A minibinder against salicylate esterase

The binder covered a mostly nonpolar surface on the salicylate esterase of Rhodococcus wratislaviensis, made of helical segments and neighboring loops and bordered by charged side chains. Every structure, contact and binding outcome described here was predicted by computation, and none was measured.

Target sequence: MLVHGAWHGGWCWEVVEEKLTERGWTVSSLDLPSVAEKGAPRLGMYDDAEAVRTALESLDGPIIIVAHSYGGVPVSEGAAGAPNVVHLIYLAAFQLDVTESLLALTGGKHPAWANVDEDVVTVSTPREVFFADVEEDVAADAIAKLLPHSLTAQKEKVTAAAWKTIPSTYVVCELDNALPVAAEEAMAARAGHVVRLPTSHSPFLSRPDDVVRIIEAAVGQ

Starting binder, 89 residues: SNVSNNEYKHKMILFALRVLIKKFDEVDALDDPGLIDQLRSIVELILKDVEEAKELIENHGDEIEDEYIDELDRLIVEVEKVVEKLKRR

Predicted starting complex, target first:
């Protein structure tokens, strides 16, 4: 099961899903309700976690979850105690502990590229921040699909952390312009396995074969 | 509200240092050599980012709040103690 980060959607996994399907995987992606057009109902991290939980309950067999960026937060919350999840992959993601939230890590501060507009957060420089190593046409298509992210989702604190009981891999993106690499390295200490990629924030676009390889390597870990 | 990208990086370095200190306490209590080796490798990588942060403070200290500089210095001392303990294992 593939879970996108803030501003993104299930569309970001299309290449990874195609490659996994060709290799015999049953694969699905989730659309988090906290990412929606301006004026839509503004849902939060607990709504995202409920979407994760509901999706897991509808699936059979052993499941590997891949969480990107912000998506690590509702995955950690929503997959806690799930009996059918065998591994978690945190792909440049927030692998947070109980009582932590995305915004609390910085004392409620956003970077210069993240702009608060009432109840949502928008991105001013997505090419440089998310897609620095992505092909120009691919990055342009991704940028056109970005939507506002719920400010509430960024403030809400984790109450349960699936990675405390489910084996996990952290994937450090060594050239990441969105999540500072020092924070990725520190959260990697919370995982049983660590992989490092020489990529920016979006390896599912810049190096999809490496993402597939990491997913397959998690089998039996 | 927003901060500069450098200040955002500095705040994330503070988070990183707090995670390492807490993680060392857990790993030390378990006395697991494999977890100790993993933590040692991660600490070495983060200390490179701390050196960069110290340089930014020296060159642009007026742009960074005193409270964050004081906290960084305090957390660096604590992580250096962790490094010394890891070397003895």
């Amino acid at each position: 099961m593939l879970v996108h980060g803030a501003w993104h959607g299930g569309w970001c996994w299309e290449v990874v899903e195609e490659k996994l399907t060709e290799r015999g995987w049953t694969v699905s992606s989730l659309d988090l309700p906290s990412v929606a057009e301006k004026g839509a109902p503004r849902l939060g991290m607990y709504d995202d976690a409920e979407a994760v939980r509901t999706a897991l309950e509808s699936l059979d067999g052993p499941i590997i979850i891949v969480a990107h960026s912000y998506g690590g937060v509702p995955v950690s919350e929503g997959a806690a105690g799930a009996p059918n999840v065998v591994h978690l992959i945190y792909l440049a993601a927030f692998q947070l502990d109980v009582t932590e939230s995305l915004l609390a890590l910085t004392g409620g501060k956003h970077p210069a590229w993240a702009n608060v507009d009432e109840d949502v957060v928008t991105v001013s420089t997505p090419r440089e921040v998310f897609f620095a190593d992505v092909e120009e046409d691919v990055a342009a298509d991704a940028i056109a699909k970005l939507l506002p992210h719920s400010l509430t989702a960024q403030k809400e604190k984790v109450t349960a952390a699936a990675w405390k009981t489910i084996p996990s891999t952290y994937v450090v993106c060594e050239l990441d312009n969105a999540l500072p690499v020092a924070a990725e390295e520190a959260m990697a200490a919370r995982a049983g396995h660590v992989v490092r990629l020489p990529t920016s924030h979006s390896p599912f676009l810049s190096r999809p074969d490496d993402v597939v390889r990491i997913i397959e390597a998690a089998v039996g870990q | 509200s927003n901060v500069s990208n450098n200040e955002y990086k500095h705040k994330m370095i503070l988070f990183a240092l707090r995670v390492l200190i807490k993680k060392f306490d857990e790993v030390d209590a378990l006395d697991d050599p494999g977890l100790i080796d993993q933590l040692r490798s991660i600490v070495e990588l983060i200390l490179k980012d701390v050196e960069e942060a110290k340089e930014l403070i020296e060159n642009h200290g007026d742009e960074i709040e005193d409270e964050y500089i004081d906290e960084l210095d305090r957390l660096i001392v604590e992580v250096e103690k962790v490094v010394e303990k890891l070397k003895r294992r």

The binder's N-terminal loop lay along target residues Lys109 to Ala114. Its first helix crossed Leu105, Thr106, Pro180 and Ala183, and its second ran past Glu185 and Ala189. Below, all residues numbered above 89 belong to the target and the rest to the binder. Each mutant was compared with the parent sequence, the best design at that point.

1. The first mutant changed asparagine 2 to threonine in the N-terminal loop, where Asn2 hydrogen-bonded to the target backbone at Pro111 and Ala114. Predicted affinity held steady, and the parent was kept. Thr2 gave up those bonds and rested against His110. The neighboring main-chain hydrogen bonds probably sufficed to hold the loop.

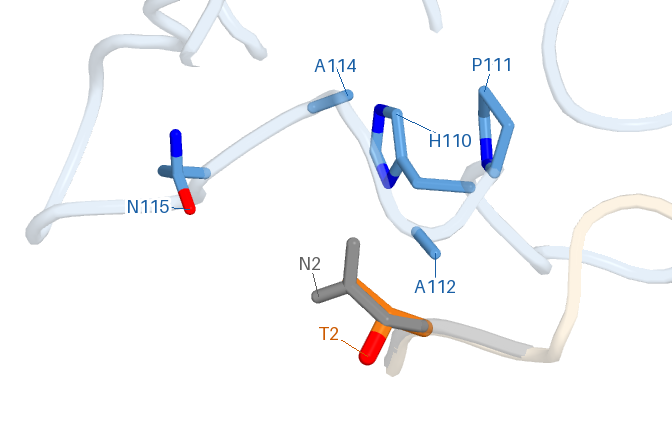
Asparagine 2 to threonine near target His110, Pro111 and Ala114, with the old side chain gray, the new one orange and target residues blue. Throughout, dashed lines are the polar contacts of just the one model drawn; only those that persist from model to model count as bonds in the text.

2. In the first helix, lysine 9 to isoleucine was combined with phenylalanine 15 to methionine. Lys9 had leaned on Pro180, and Phe15 on Leu105, Ala183 and Met187. The modelled interaction lost strength against the parent. Ile9 only grazed Pro180, Met15 missed Met187, and the binder's Met12 lost Leu105. A flexible chain may have covered this hydrophobic patch less well than a ring, though either change could have been responsible.

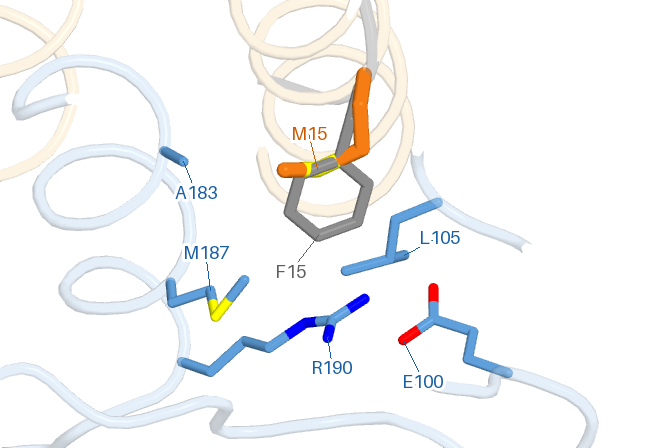
Phenylalanine 15 to methionine beside target Leu105, Ala183 and Met187.

3. This mutant changed glutamine 38 to lysine in the second helix, where Gln38 hydrogen-bonded to the backbone of Ala191. Its affinity was estimated to be far lower than the parent's. Lys38 touched Val194 instead. At the distant end of the interface, Glu7 gained a salt bridge with Lys109, while Ser1 and Asn2 lost hydrogen bonds to the target backbone. Such remote effects suggested that lysine disturbed the seating of the whole binder.

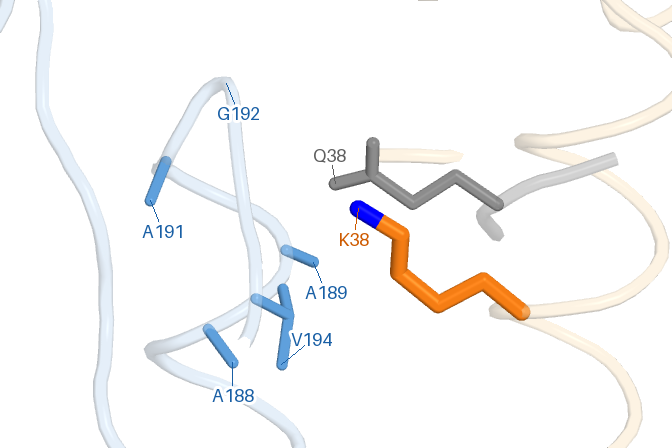
Glutamine 38 to lysine near target Ala191 and Val194.

4. The change of serine 41 to glutamate affected a second-helix position that had no consistent contact with the target. Taken on its own, it appeared to favor predicted binding, and the mutant became the parent sequence. Glu41 lay against Arg196 and formed a salt bridge with it, while Gln38 gained contact with Val194. The longer, acidic side chain probably helped by reaching a positive charge that serine could not.

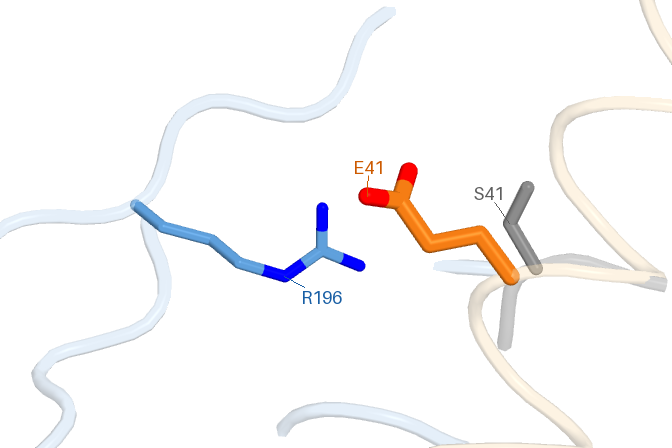
Serine 41 to glutamate beside target Arg196.

5. The change of glutamine 38 to lysine was repeated in the new parent, where Gln38 touched Val194 as well as bonding to the Ala191 backbone. The mutant was predicted to come out far behind the parent. Lys38 kept only the Val194 contact, Leu45 left Arg196, and Asp49 left Ala182. Again the disturbance spread beyond the changed site, perhaps because a positive charge was unwelcome in the region around Arg196.

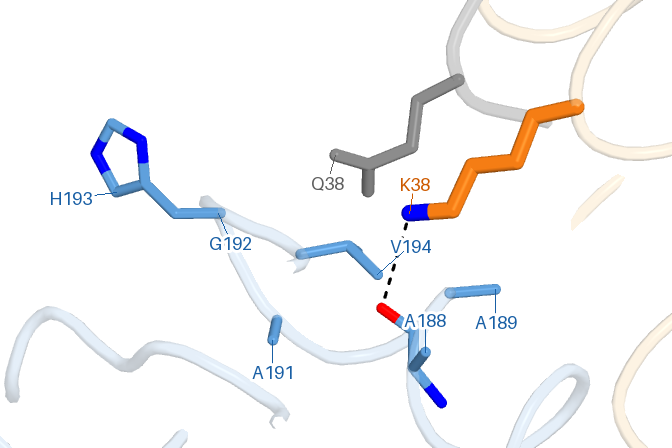
Glutamine 38 to lysine near target Ala188, Ala191 and Val194.

6. Lysine 11 to glycine in the first helix was paired with leucine 45 to valine in the second. Lys11 had lain along Thr106 and Lys109, and Leu45 against Glu185 and Arg196. Computed affinity declined. Gly11 made only marginal contact with Leu105 and Thr106, Val45 reached Glu185 alone, and Ser1 lost a hydrogen bond to Lys109. Both changes removed side-chain bulk, and glycine tends to destabilize helices, so either could have caused the decline.

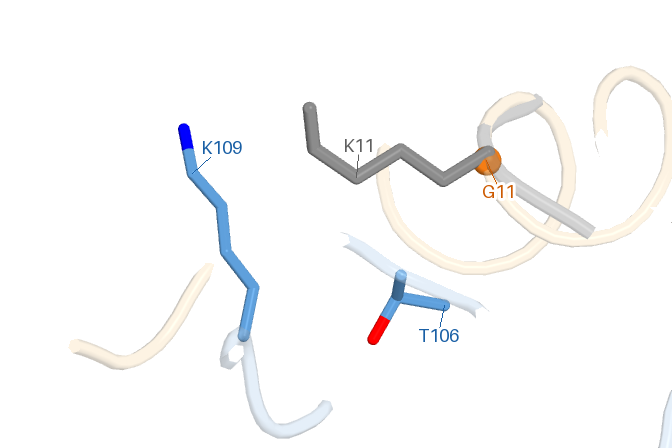
Lysine 11 to glycine beside target Thr106 and Lys109.

7. Valine 19 to alanine accompanied leucine 45 to phenylalanine. Val19, in the first helix, had touched Ala186 and Arg190, and Leu45 had touched Glu185 and Arg196. The predicted interaction kept the strength of the parent, which was retained. Ala19 scarcely reached its neighbors, whereas Phe45 preserved the contacts of leucine. Both changes may have been harmless, or the larger ring may have offset a small loss at position 19.

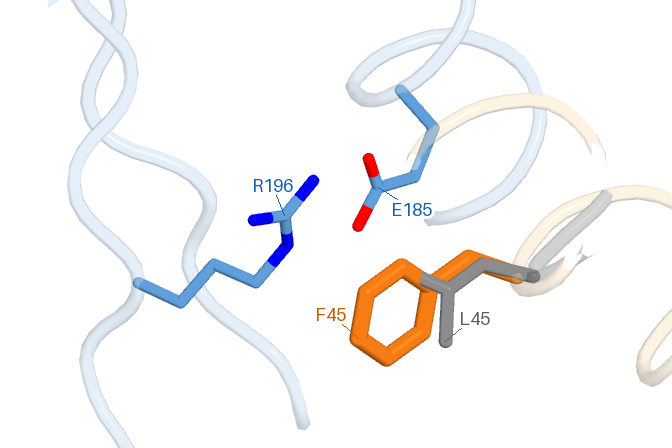
Leucine 45 to phenylalanine beside target Glu185 and Arg196.

8. The next mutant carried asparagine 2 to histidine and phenylalanine 15 to tyrosine. Asn2 had bonded to the backbone of Pro111 and Ala114, and Phe15 had covered Leu105, Ala183 and Met187. Affinity was estimated to be close to that of the parent, which stayed in place. His2 kept the Ala114 bond and touched His110. Tyr15 lost Ala183 but retained Leu105 and Met187, and it hydrogen-bonded to Glu100 and Arg190. These bonds may merely have repaid the cost of stripping water from polar groups.

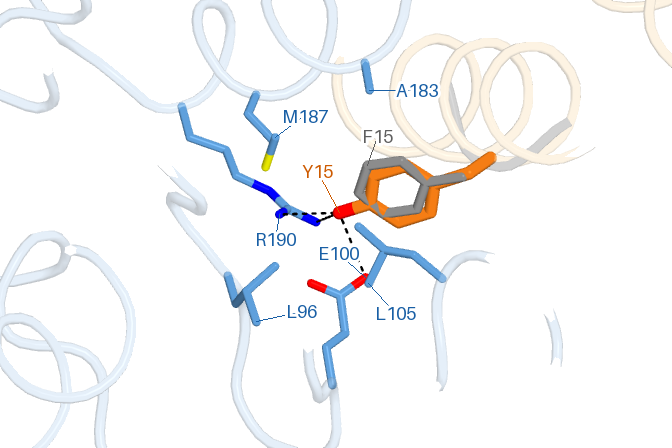
Phenylalanine 15 to tyrosine among target Glu100, Leu105, Met187 and Arg190.

9. In the second helix, isoleucine 46 to tryptophan was joined by aspartate 49 to tryptophan. Ile46 had contacted Glu185 and Ala186, and Asp49 had rested on Ala182 and bonded to its backbone. Together the changes appeared neutral for predicted binding, and they were not kept. Trp46 found no lasting partner, while Trp49 spread over Val181, Ala182 and Glu185. Leu20 gained Ala186, but Lys9 and Gln38 lost their target contacts. New packing seemed roughly to balance what was surrendered.

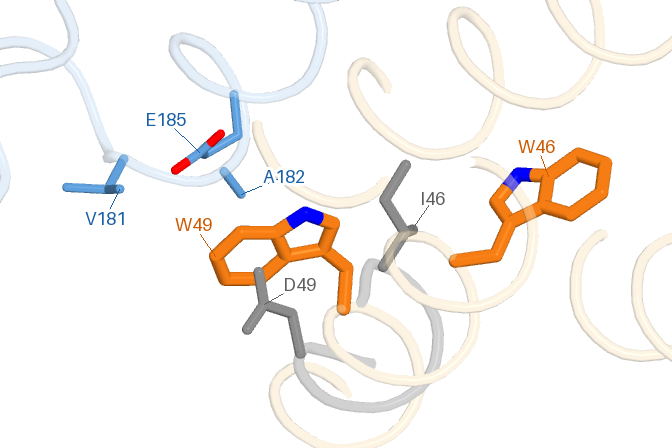
Isoleucine 46 and aspartate 49 to tryptophan near target Val181, Ala182 and Glu185, with the old binder laid onto the new pose.

10. Glutamate 41 to asparagine was combined with isoleucine 42 to lysine. Glu41 had paired with Arg196, and Ile42 had sat against Glu185, Ala188 and Ala189. The mutant was expected to fall far behind the parent. Asn41 made no stable contact. Lys42 formed a salt bridge and a backbone hydrogen bond with Glu185 and touched Ala189, but its charge lay close to Arg196. Gln38 left the target, Leu45 lost Arg196, and Leu20 gained Ala186. Replacing attraction to the arginine with repulsion was a plausible cause, although the changes were not tested separately.

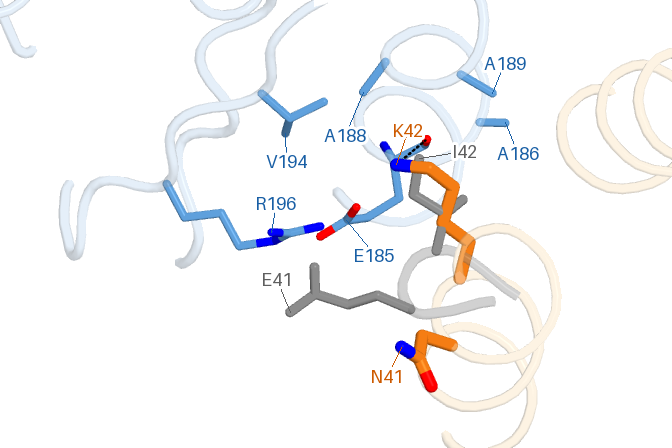
Glutamate 41 to asparagine and isoleucine 42 to lysine near target Glu185, Ala189 and Arg196.

11. This mutant changed isoleucine 76 to valine in the third helix, where Ile76 did not engage the target. Modelled affinity held steady, and the parent was unchanged. Val76 also stayed clear of the interface, so the missing methyl group presumably mattered little.

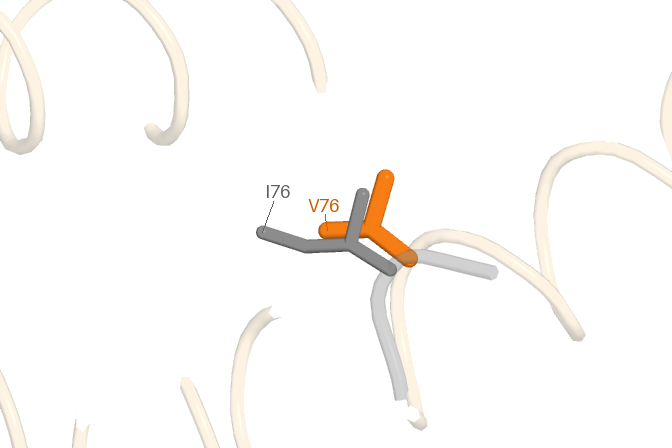
Isoleucine 76 to valine, with no target residue near enough to be drawn.

12. Serine 1 to alanine and valine 3 to leucine both altered the N-terminal loop. Ser1 had hydrogen-bonded to Lys109 and the His110 backbone. Val3 had touched Lys109 and made main-chain bonds with His110 and Ala112. The computed interaction matched the parent's strength, and neither change was adopted. Ala1 only brushed Lys109, while Leu3 kept the main-chain bonds and added Thr106. Nearby, Asn2 and Met12 gained contacts as Asn5, Tyr8 and Lys11 lost some. The preserved backbone pairing at position 3 may explain the tolerance.

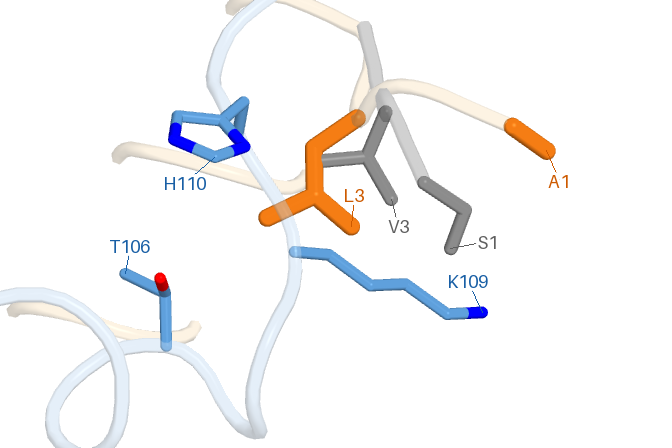
Serine 1 to alanine and valine 3 to leucine beside target Thr106, Lys109 and His110.

13. The change of asparagine 2 to threonine was revisited in the parent carrying Glu41, where Asn2 still bonded to the Pro111 and Ala114 backbone. Affinity was estimated to be near the parent's, and asparagine was retained. Thr2 again settled against His110, supporting the inference that the asparagine's hydrogen bonds were dispensable.

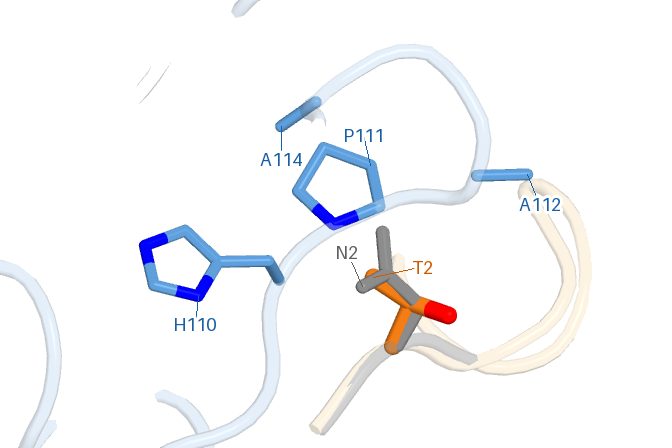
Asparagine 2 to threonine near target His110, Pro111 and Ala114.

14. The change of aspartate 49 to glutamate lengthened a side chain that had touched Ala182 and hydrogen-bonded to its backbone. By itself it appeared neutral for modelled binding, and it was not carried forward. Glu49 kept the contact without the hydrogen bond, which had probably contributed little.

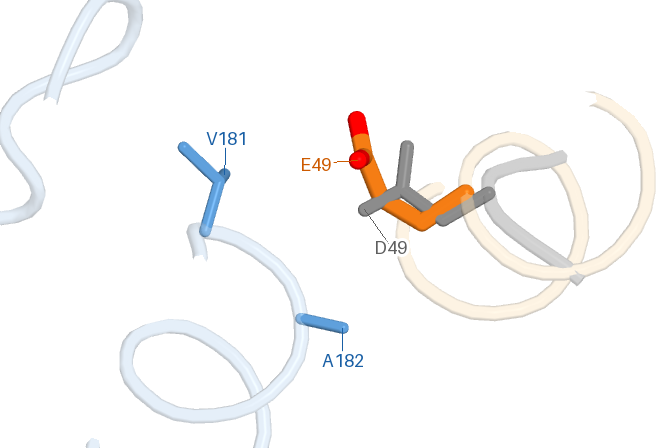
Aspartate 49 to glutamate beside target Val181 and Ala182.

15. Lysine 11 to leucine was paired with glycine 61 to proline. Lys11 had lain against Thr106 and Lys109, whereas Gly61 sat in a loop without target contacts. The mutant was predicted to come out ahead, and it became the parent sequence. Leu11 kept the same neighbors, and Pro61 remained off the interface. Arg18 gained a hydrogen bond to the Leu105 backbone, Leu20 reached Ala186, and Lys48 formed a salt bridge with Glu185. Meanwhile Gln38 lost its contacts and the Glu41 salt bridge disappeared. Leucine may have offered nonpolar packing without a like charge beside Lys109, and proline may have stiffened its loop, but neither effect was isolated.

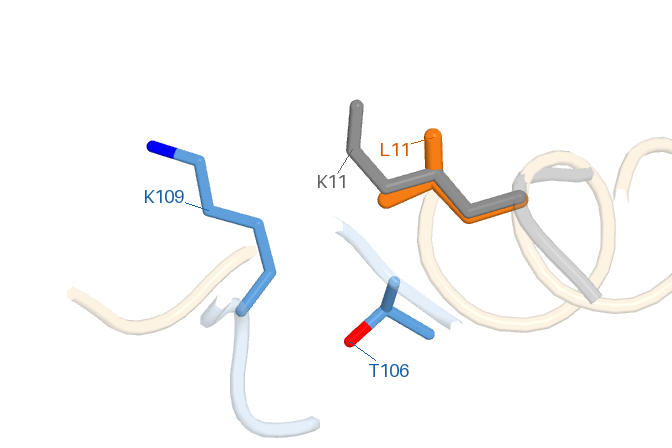
Lysine 11 to leucine beside target Thr106 and Lys109.

16. This mutant changed leucine 20 to methionine in the first helix, where Leu20 rested on Ala186. Predicted affinity declined, and leucine was kept. Met20 touched Ala189 as well as Ala186, but Lys9 lost Pro180 and Arg18 lost its bond to Leu105. The longer side chain may have nudged the helix out of position.

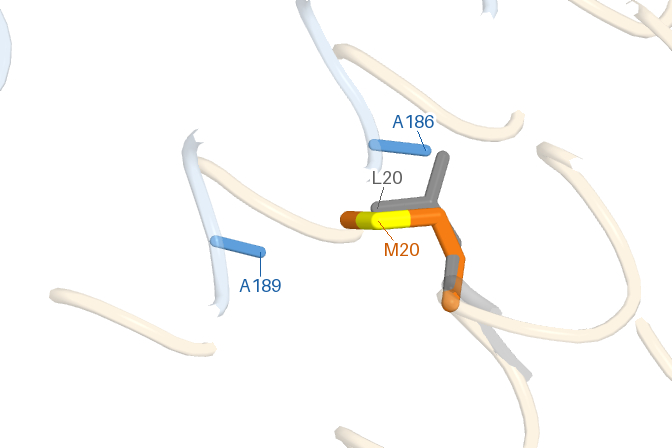
Leucine 20 to methionine beside target Ala186 and Ala189.

The best design overall was mutant 15, carrying serine 41 to glutamate, lysine 11 to leucine and glycine 61 to proline. It was predicted to bind far better than the starting binder, and its interface was modelled with confidence.

Final binder: SNVSNNEYKHLMILFALRVLIKKFDEVDALDDPGLIDQLREIVELILKDVEEAKELIENHPDEIEDEYIDELDRLIVEVEKVVEKLKRR

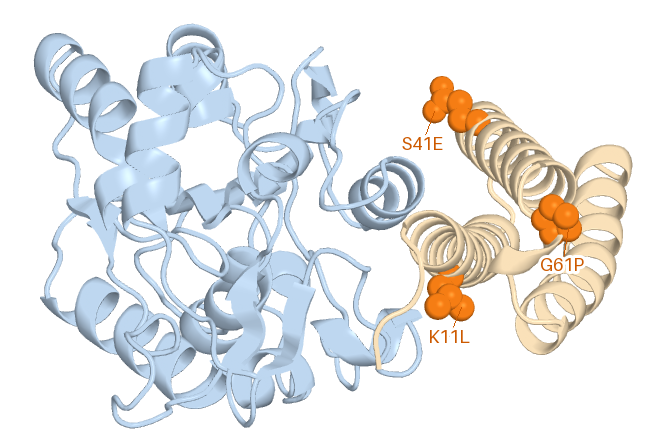
The final complex, with the target pale blue, the binder pale orange and side chains differing from the start shown as orange spheres.

The predictions favored a first helix presenting nonpolar side chains to the target's central patch. Tyr8, Leu11, Met12 and Phe15 covered the region of Leu105, Thr106, Pro180 and Met187, while Ala16, Val19 and Leu20 met Ala182 and Ala186. Aromatic rings suited position 15, and leucine was preferred to methionine at 20. The N-terminal loop paired its backbone with His110 and Ala112 and accepted varied side chains. Around the rim, Arg18 bonded to the Leu105 backbone, Lys22 paired with Asp97, and Lys48 paired with Glu185, although Asp49 lay near that same negative charge.

In the second helix, the predictions favored glutamate over serine at 41, even though its salt bridge was absent from the final model, and allowed leucine or phenylalanine at 45. They argued most clearly against lysine at 38. With less certainty, because these changes came in pairs, they also disfavored asparagine at 41 with lysine at 42, glycine at 11 with valine at 45, and isoleucine at 9 with methionine at 15.